Mutating an antibody against the RNA-binding protein KhpA

The surface this binder covers on KhpA, an RNA-binding protein from Bacillota, takes in helical faces, a short glycine-flanked loop and part of a sheet. It is rich in lysine and arginine, with a few glutamates among them. The binder is an antibody Fv, made of a heavy and a light variable domain.

The target, possibly one domain of the full protein: MLELIKFVVGTFADDPDAAEYEVTENGNAVTVKITLPESDMGKVIGRQGKIAKALRTIVRAGGLKENKKYNIEIAERGEKV

The starting design: VH: QVQLLESGAVLARPGTSVKISCKASGFSFKYSFLHWVKQRPGQGLEWIGGNDLQKGVAMYDPKFQGRVTITADTSTSTVFMELSSLRSEDTAVYYCARLTAKGFAYWGQGTLVTVSS VL: DIQMTQSPSSLSASVGDRVTITCKASQDIDDDLSWYQQKPEKAPKSLIYYADNLQDGVPSRFSGSGSGTDYTLTISSLQPEDFATYYCLQLDSDPWTFGGGTKVEIK

In silico complex, binder last:
């Protein structure tokens, strides 16, 4: 699952190597946190958020086959400062 | 912390224009998405439009297209909404809100615009 | 334009009650639905995004569910601070549209 997520991010990000991934599991619930550089956030927000919707749909379907509930969390690098 | 500080209340006459502001801090303004939401007294919320500041483009609900102009000043990290040809139904609180990957996660305190003759 | 029909428009409940609010879209909105809480003379506060994801800092008694056209906000055990008006919002298709709101009042 994580490799598919990384692949999809790599297709739209201007700086895919700057993307960071954190996987957290709690029972059957799996959260994949994707931290993007600020310049790539436009690819997942507003009118252009269709790629993020597609990603959520794909991992939900794949998660059912694994008997897991996948959640995608997208965060901007630097907002924590 | 993320903050959106809106300009003060405005009293305006019908047929005139008003320009209100939303000053942003605590995040990268030039990559942000800042939007405006209207709420008439005792009524619900209504999306007006907003900016993609990286691309420098605005988007609008067609109901407001032609009367609303949403602009930004990067040097002051401020977004503006100008509403022209004011009518009594424009009396409302106007919120600025920041759109993130988690929806409208951050909101200003609201600006009351009162249109009276 | 996508019509968002929110029900009920108001309800009365007691502390500790389970409260359920529904939002129905006029077409499939692909889970791109969020929920907001608003208290009198305050800005809205984000509760739920993408149908079922809890916003940071929101208590776990709030949950979202649904898909397609039918979405639900649930408060598992109503607290005194939860008396407010609740709005859904679809972010799937321009123009983005809110539901009409549900006022939750003390019984």
């Amino acid at each position: 699952m994580l490799e598919l997520i990384k692949f999809v991010v790599g297709t739209f990000a201007d700086d895919p190597d700057a993307a960071e991934y954190e996987v957290t599991e709690n029972g059957n619930a799996v959260t994949v946190k994707i931290t993007l550089p600020e310049s790539d956030m436009g690819k997942v927000i507003g009118r252009q958020g269709k790629i993020a919707k597609a990603l959520r749909t794909i991992v939900r379907a794949g998660g059912l086959k694994e008997n897991k509930k996948y959640n995608i969390e997208i965060a901007e690098r630097g907002e924590k400062v | 912390q993320v903050q959106l500080l809106e300009s003060g209340a405005v009293l305006a006459r019908p047929g005139t224009s008003v320009k209100i502001s939303c000053k942003a801090s605590g995040f990268s303004f030039k990559y942000s998405f800042l939007h405006w939401v209207k709420q008439r007294p005792g009524q619900g919320l209504e999306w007006i439009g907003g900016n993609d500041l990286q691309k420098g483009v605005a988007m609008y609900d067609p109901k407001f297209q032609g009367r609303v102009t949403i602009t930004a000043d990067t040097s002051t990290s401020t977004v503006f909404m100008e509403l022209s040809s004011l009518r009594s139904e424009d009396t409302a609180v106007y919120y600025c809100a920041r759109l993130t990957a988690k929806g409208f996660a951050y909101w200003g305190q609201g600006t009351l615009v009162t249109v009276s003759s | 334009d996508i019509q968002m029909t929110q029900s009920p428009s108001s309800l009365s409940a007691s502390v500790g009650d389970r409260v359920t609010i529904t939002c129905k879209a006029s077409q499939d909105i692909d889970d791109d639905l969020s929920w907001y809480q608003q208290k009198p003379e305050k800005a809205p506060k984000s509760l739920i995004y993408y149908a079922d994801n809890l916003q940071d800092g929101v208590p776990s008694r709030f949950s979202g569910s649904g898909s397609g056209t039918d979405y639900t906000l649930t408060i598992s055990s109503l607290q005194p601070e939860d008396f407010a008006t609740y709005y859904c919002l679809q972010l799937d298709s321009d123009p983005w549209t809110f539901g009409g709101g549900t006022k939750v009042e003390i019984k």

Every structure and outcome here is computed, and none has been confirmed by experiment. Numbering runs sequentially along each chain and follows no antibody scheme. Binder residues are marked heavy or light, and unmarked residues are the target's. Each trial is made on, and compared with, the best design so far, called the template.

Trial 1. Heavy Phe33Glu replaces a CDR-H1 ring lying against Gly42 and Ile45, and heavy Lys55Glu reverses a CDR-H2 charge that grazes Gln48. Should the binder carry both, its predicted affinity rises, and this design becomes the template. The binder shifts: heavy Glu33 rests on Arg47 and hydrogen-bonds to the Gln48 backbone, while heavy Glu55 and heavy Asp52 form salt bridges with Arg47. Surrounding that arginine with acids probably outweighs the packing lost at Ile45.

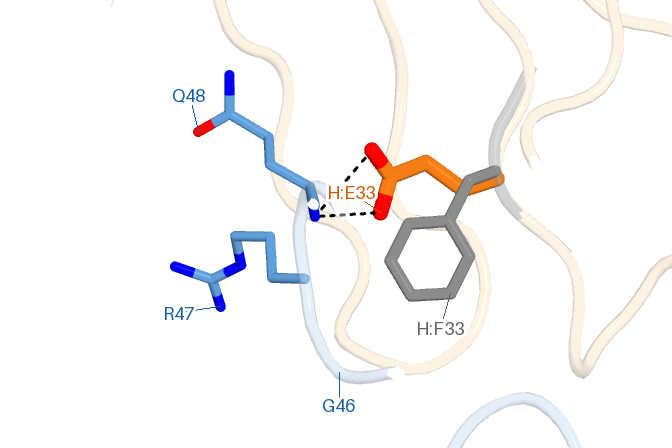
Heavy Phe33Glu near Gly46, Arg47 and Gln48, with the old binder laid onto the new pose, the old side chain gray, the new one orange and target residues blue. In every panel, a dashed line is a polar contact in that particular model; the description keeps to bonds found in a majority of the models.

Trial 2. Heavy Phe27Ile alters a CDR-H1 residue that only brushes Glu38, and heavy Glu55Ile removes a salt bridge to Arg47. Introduce them and what you get is a steep decline in predicted binding, so the template stays. The complex cannot be modelled with confidence, leaving no new contacts to interpret. Isoleucine cannot pair with arginine, but either mutation could be responsible.

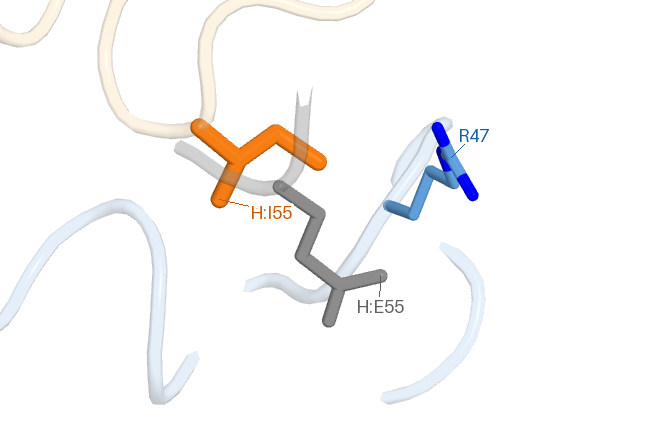
Heavy Glu55Ile beside Arg47.

Trial 3. Heavy Tyr31Asp changes a CDR-H1 residue resting on Ser39, and heavy Met59Phe changes a CDR-H2 residue resting on Arg47 and Gln48. If both were made, modelled binding would be improved, and they are carried into the template. The new residues keep the same partners, so the contacts do not explain the gain. A rigid aromatic ring may suit the flat ends of arginine and glutamine better than flexible methionine does.

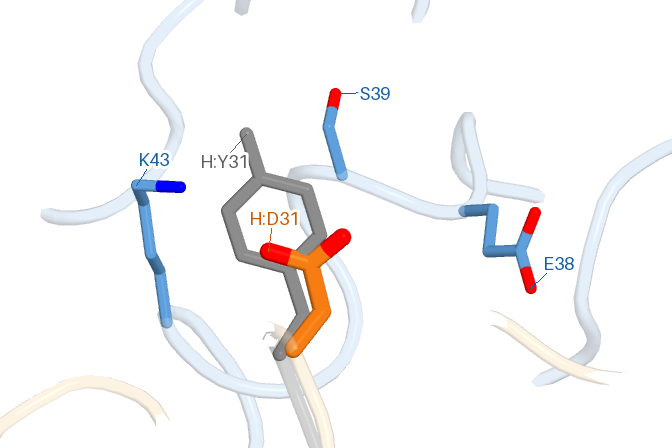
Heavy Tyr31Asp with Glu38, Ser39 and Lys43.

Trial 4. Heavy Ser28Thr adds a methyl where the binder touches Glu38 and hydrogen-bonds to it through the backbone. Heavy Phe59Gly removes the ring over Arg47 and Gln48. Should the binder carry these, its predicted affinity falls sharply, and neither is kept. Heavy Thr28 gains a side-chain hydrogen bond to Glu38, but heavy Gly59 hardly reaches Arg47, whose salt bridges to heavy Asp52 and heavy Glu55 disappear. The ring may help hold the arginine in place.

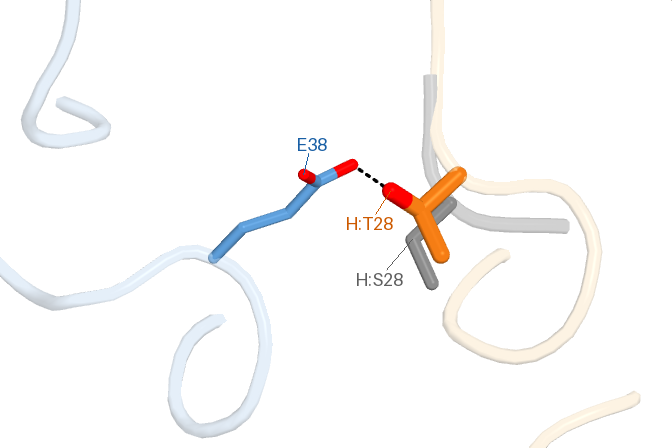
Heavy Ser28Thr beside Glu38.

Trial 5. In CDR-H2, heavy Gln54Ala trims a side chain lying on Gly42, and heavy Ala58Thr enlarges one with no consistent target contact. Introduce the pair and computed binding declines, leaving the template in place. Neither new residue stays in touch with the target, and Arg47 again loses its salt bridges. One or both mutations may unsettle the loop that presents the acids.

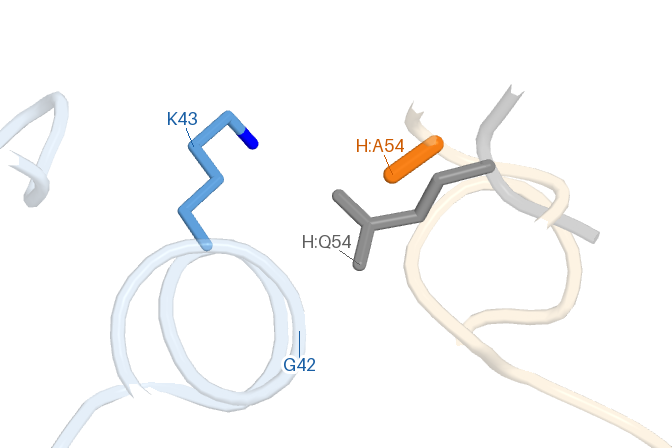
Heavy Gln54Ala with Gly42 and Lys43.

Trial 6. Light Asp30Ser removes a CDR-L1 charge that pairs with Lys53 and hydrogen-bonds to Thr57. Light Leu91Ile reshapes a CDR-L3 residue just within reach of Lys53. If these were made, predicted binding would be about the same, so the template stands. Light Asp32 and light Asp92 also lose their salt bridges to Lys53, while light Ile91 settles against it and adds a backbone hydrogen bond. These changes may offset each other.

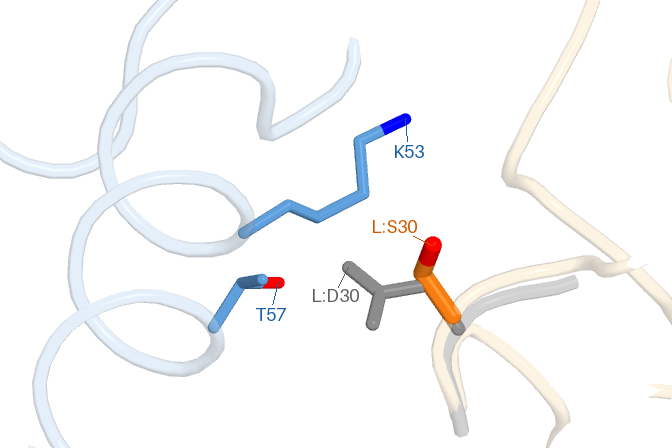
Light Asp30Ser with Lys53 and Thr57.

Trial 7. In CDR-H3, heavy Leu99Asp puts a charge where leucine lies against Gln48, and heavy Lys102Arg swaps the base paired with Glu73. Should the binder carry both, its expected affinity falls, and they are dropped. Heavy Arg102 keeps the salt bridge, whereas heavy Asp99 only skims Gln48 and Gly49. Lost packing is the likelier cause, since aspartate is shorter than leucine and costly to shield from water.

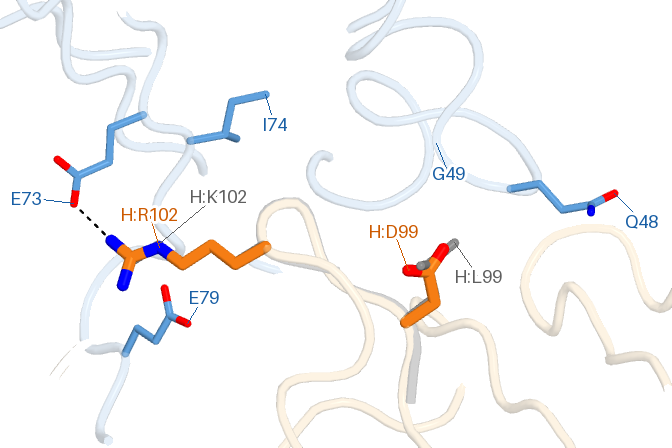
Heavy Lys102Arg and heavy Leu99Asp with Gln48, Gly49, Glu73, Ile74 and Glu79.

Trial 8. In CDR-L2, light Tyr50Phe takes the hydroxyl from a ring that lies on Arg56 and Arg60 and hydrogen-bonds to Thr57. Light Asp52Phe removes salt bridges to Arg60 and Lys69. Introduce them and you get no real shift in predicted binding, so the template is unchanged. Light Phe50 still meets Arg56, light Phe52 finds no lasting partner, and light Asn53 hydrogen-bonds to Asn71. The lost bridges may be worth little, as is common when water competes for charges.

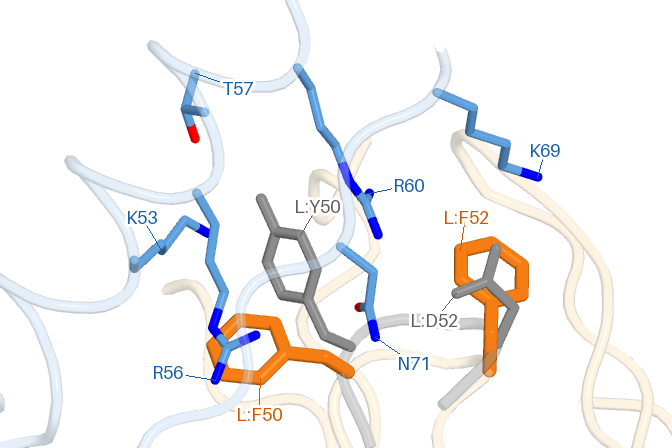
Light Tyr50Phe and light Asp52Phe with Lys53, Arg56, Thr57, Arg60, Lys69 and Asn71.

Trial 9. Light Tyr50Phe returns with light Asp52Gln, a neutral, polar replacement for the acid bridging Arg60 and Lys69. If both were made, modelled binding would be essentially untouched, and the template stays. Light Gln52 grazes Asn71, while light Asp30 picks up a salt bridge to Arg60. Phenylalanine and glutamine fare alike, suggesting that light position 52 is tolerant, perhaps because nearby acids can serve Arg60.

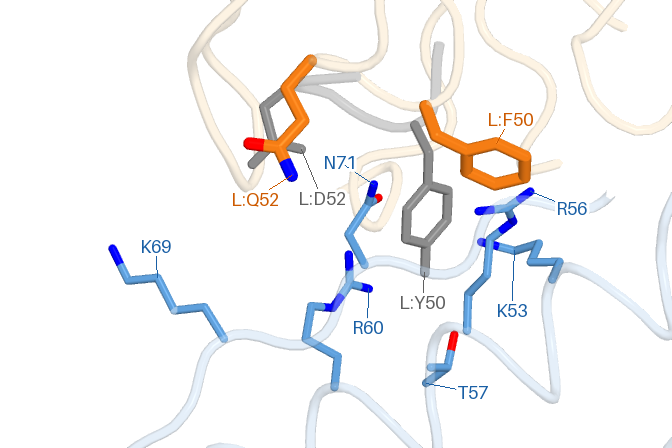
Light Tyr50Phe and light Asp52Gln with Lys53, Arg56, Thr57, Arg60, Lys69 and Asn71.

Trial 10. Heavy Gln54Asn shortens the amide on Gly42, and heavy Glu55Thr neutralizes an acid paired with Arg47. Should the binder carry them, its predicted affinity holds roughly steady, and the template is retained. Heavy Asn54 stays faintly in touch with Gly42, and heavy Thr55 hydrogen-bonds to Arg47. A polar partner seems sufficient at heavy position 55, something the isoleucine of trial 2 cannot offer.

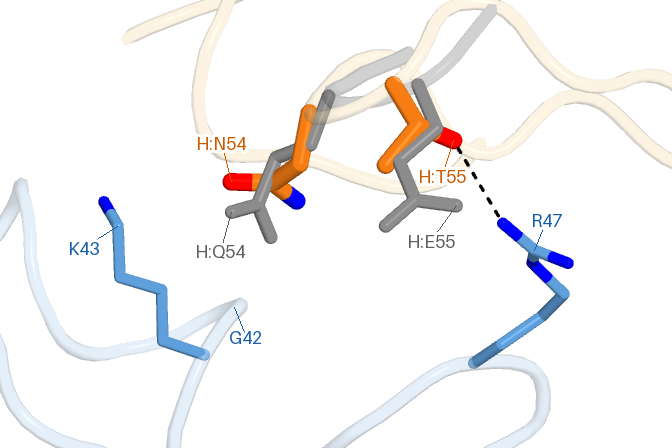
Heavy Gln54Asn and heavy Glu55Thr with Gly42, Lys43 and Arg47.

Trial 11. Heavy Thr100Met lengthens a CDR-H3 residue that brushes Ile45, and light Asp31Asn removes a CDR-L1 salt bridge to Arg60. Introduce both and computed binding hardly moves, so neither is adopted. Heavy Met100 makes only glancing contact with Ile45, Glu76 and Glu79, and light Asn31 still lies against Arg60. That arginine keeps light Asp52 as a partner, which may cushion the loss.

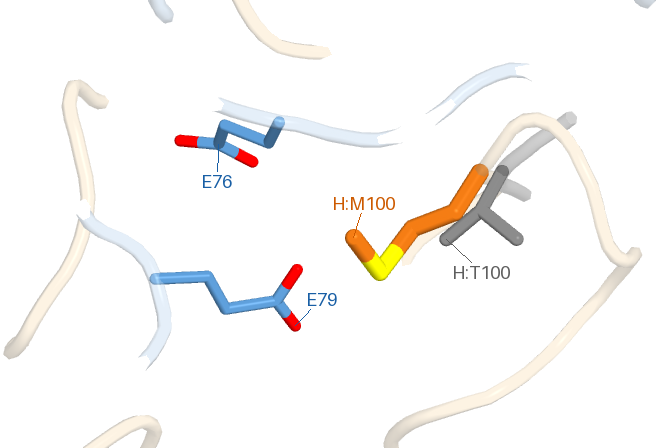
Heavy Thr100Met with Glu76 and Glu79.

Trial 12. Light Asp56Lys reverses a CDR-L2 charge sitting near the like-charged Glu73 and Glu79. Light Trp96Thr removes a large CDR-L3 ring from Gln48. If these were made, predicted binding would be badly compromised, and the template stays. Light Lys56 touches Val81 without pairing with either glutamate, and light Thr96 scarcely reaches Gln48. The salt bridges from heavy Glu55 to Arg47 and light Asp32 to Lys53 vanish, so the ring may support the wider interface.

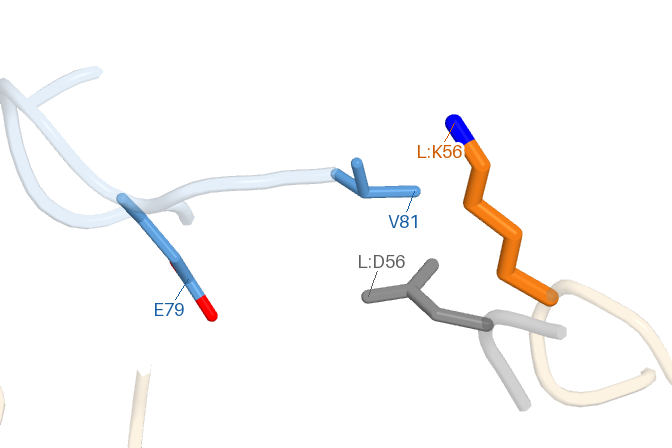
Light Asp56Lys with Glu79 and Val81.

Trial 13. Light Asp56Lys, at the site near Glu73 and Glu79, now comes with light Trp96His, a smaller ring at Gln48. Should the binder carry both, its expected affinity falls, though less than in trial 12, and they are discarded. Light His96 hydrogen-bonds to Gln48, while light Lys56 has no stable contact. The two trials differ only at light position 96, so histidine serves better there than threonine, perhaps by preserving some of tryptophan's flat bulk.

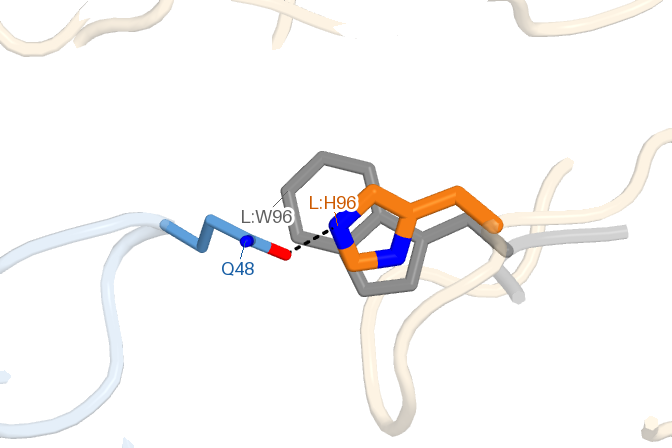
Light Trp96His beside Gln48.

Trial 14. Heavy Phe27Val shrinks the residue brushing Glu38, and light Asp94Ser neutralizes a CDR-L3 residue at the fringe of Gln48. Introduce them and you get a large decline in predicted binding, so the template remains. Light Ser94 still grazes Gln48 and heavy Val27 loses touch with the target, while packing on Arg47 and Gly42 weakens. Such small direct changes explain little, so the phenylalanine may matter through the shape it gives CDR-H1.

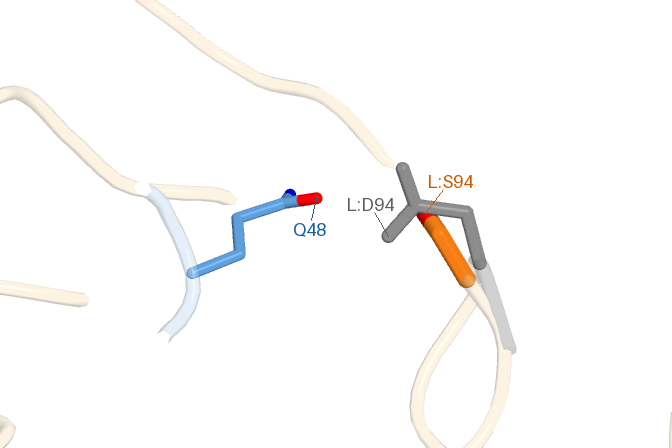
Light Asp94Ser beside Gln48.

Trial 15. Heavy His35Leu replaces a CDR-H1 residue in faint contact with Gln48, and heavy Phe59Leu replaces the ring on Arg47 and Gln48. If both were made, modelled binding would be severely compromised, and neither is kept. Heavy Leu59 retains both partners and heavy Leu35 has none, but Arg47 loses its packing with heavy Glu33 and its bridge to heavy Asp52. Either mutation could be distorting the site around the arginine.

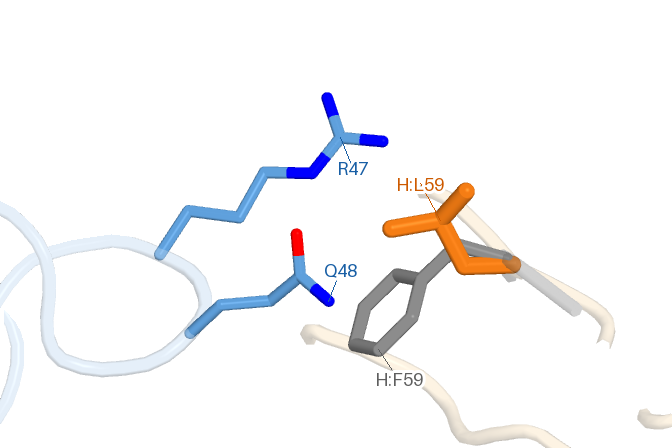
Heavy Phe59Leu with Arg47 and Gln48.

Trial 16. Heavy Phe27Leu changes the ring beside Glu38, and heavy Leu99Met unbranches the side chain against Gln48. Should the binder carry these, its predicted affinity drops steeply, and the template stands. Heavy Leu27 makes no regular contact, heavy Met99 only skims Gln48, and packing on Arg47 and Gly42 weakens as in trial 14. Every replacement of heavy Phe27 has come with a large loss, which supports a structural role, although none is tested alone.

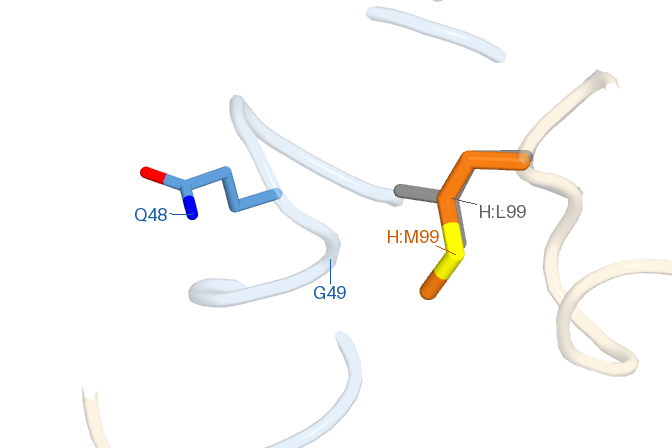
Heavy Leu99Met with Gln48 and Gly49.

Trial 17. Heavy Asp31Arg reverses the charge resting on Ser39, and light Tyr50Phe again removes the hydrogen bond to Thr57. Introduce the pair and you get an improvement in predicted binding, making this the template. Heavy Arg31 lies along Glu38 and Ser39 and forms a salt bridge with Glu38, while light Phe50 stays on Arg56 and Arg60. The new charge pair is the likelier source, since light Tyr50Phe brings no gain in trials 8 and 9, though its partners there differ.

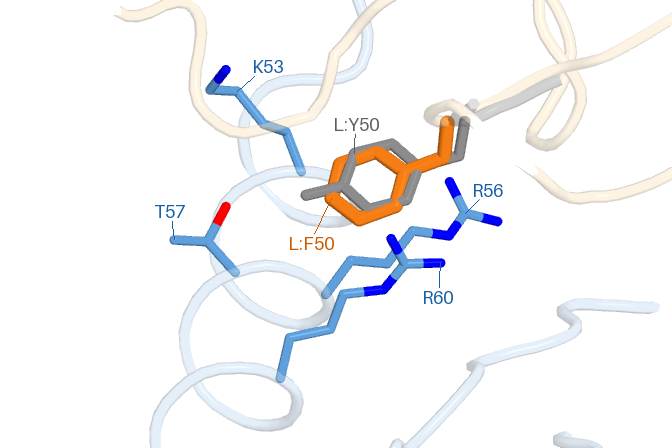
Light Tyr50Phe with Lys53, Arg56, Thr57 and Arg60.

The design from trial 17 is the best overall, with a confidently modelled interface and far better predicted binding than the start. It carries heavy Tyr31Arg, heavy Phe33Glu, heavy Lys55Glu, heavy Met59Phe and light Tyr50Phe.

Its sequence: VH: QVQLLESGAVLARPGTSVKISCKASGFSFKRSELHWVKQRPGQGLEWIGGNDLQEGVAFYDPKFQGRVTITADTSTSTVFMELSSLRSEDTAVYYCARLTAKGFAYWGQGTLVTVSS VL: DIQMTQSPSSLSASVGDRVTITCKASQDIDDDLSWYQQKPEKAPKSLIYFADNLQDGVPSRFSGSGSGTDYTLTISSLQPEDFATYYCLQLDSDPWTFGGGTKVEIK

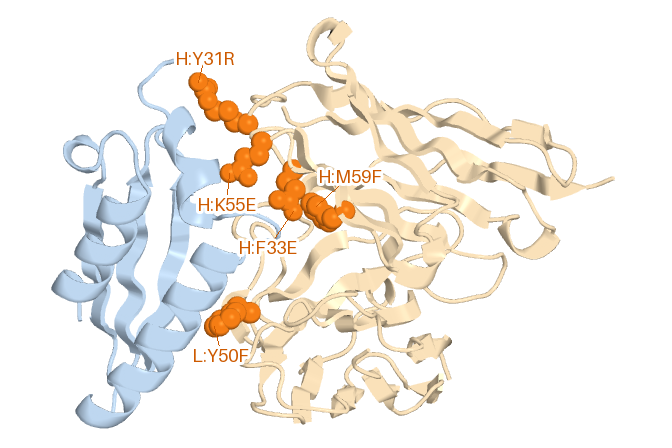
The whole final complex, with the target pale blue, the binder pale orange and the side chains that differ from the start as orange spheres.

Above all, the predictions favor a snug, polar site around the target's Arg47 and Gln48. That means acids at heavy positions 33 and 52, an acid or hydrogen-bonding residue at heavy 55, and packing from heavy Phe59, heavy Leu99 and light Trp96. At Glu38 they favor a long, positive side chain from heavy 31, and heavy Lys102 similarly pairs with Glu73.

The basic patch of Lys53, Arg56, Arg60 and Lys69 is met by light-chain aspartates and an aromatic ring at light 50, which needs no hydroxyl. Individual salt bridges there appear more expendable. The predictions argue against shrinking the residues that cover Arg47 and Gln48, disturbing the CDR-H2 loop that holds the arginine, or replacing heavy Phe27, however little it touches the target. Because the mutations come in pairs, these preferences for single positions remain inferences.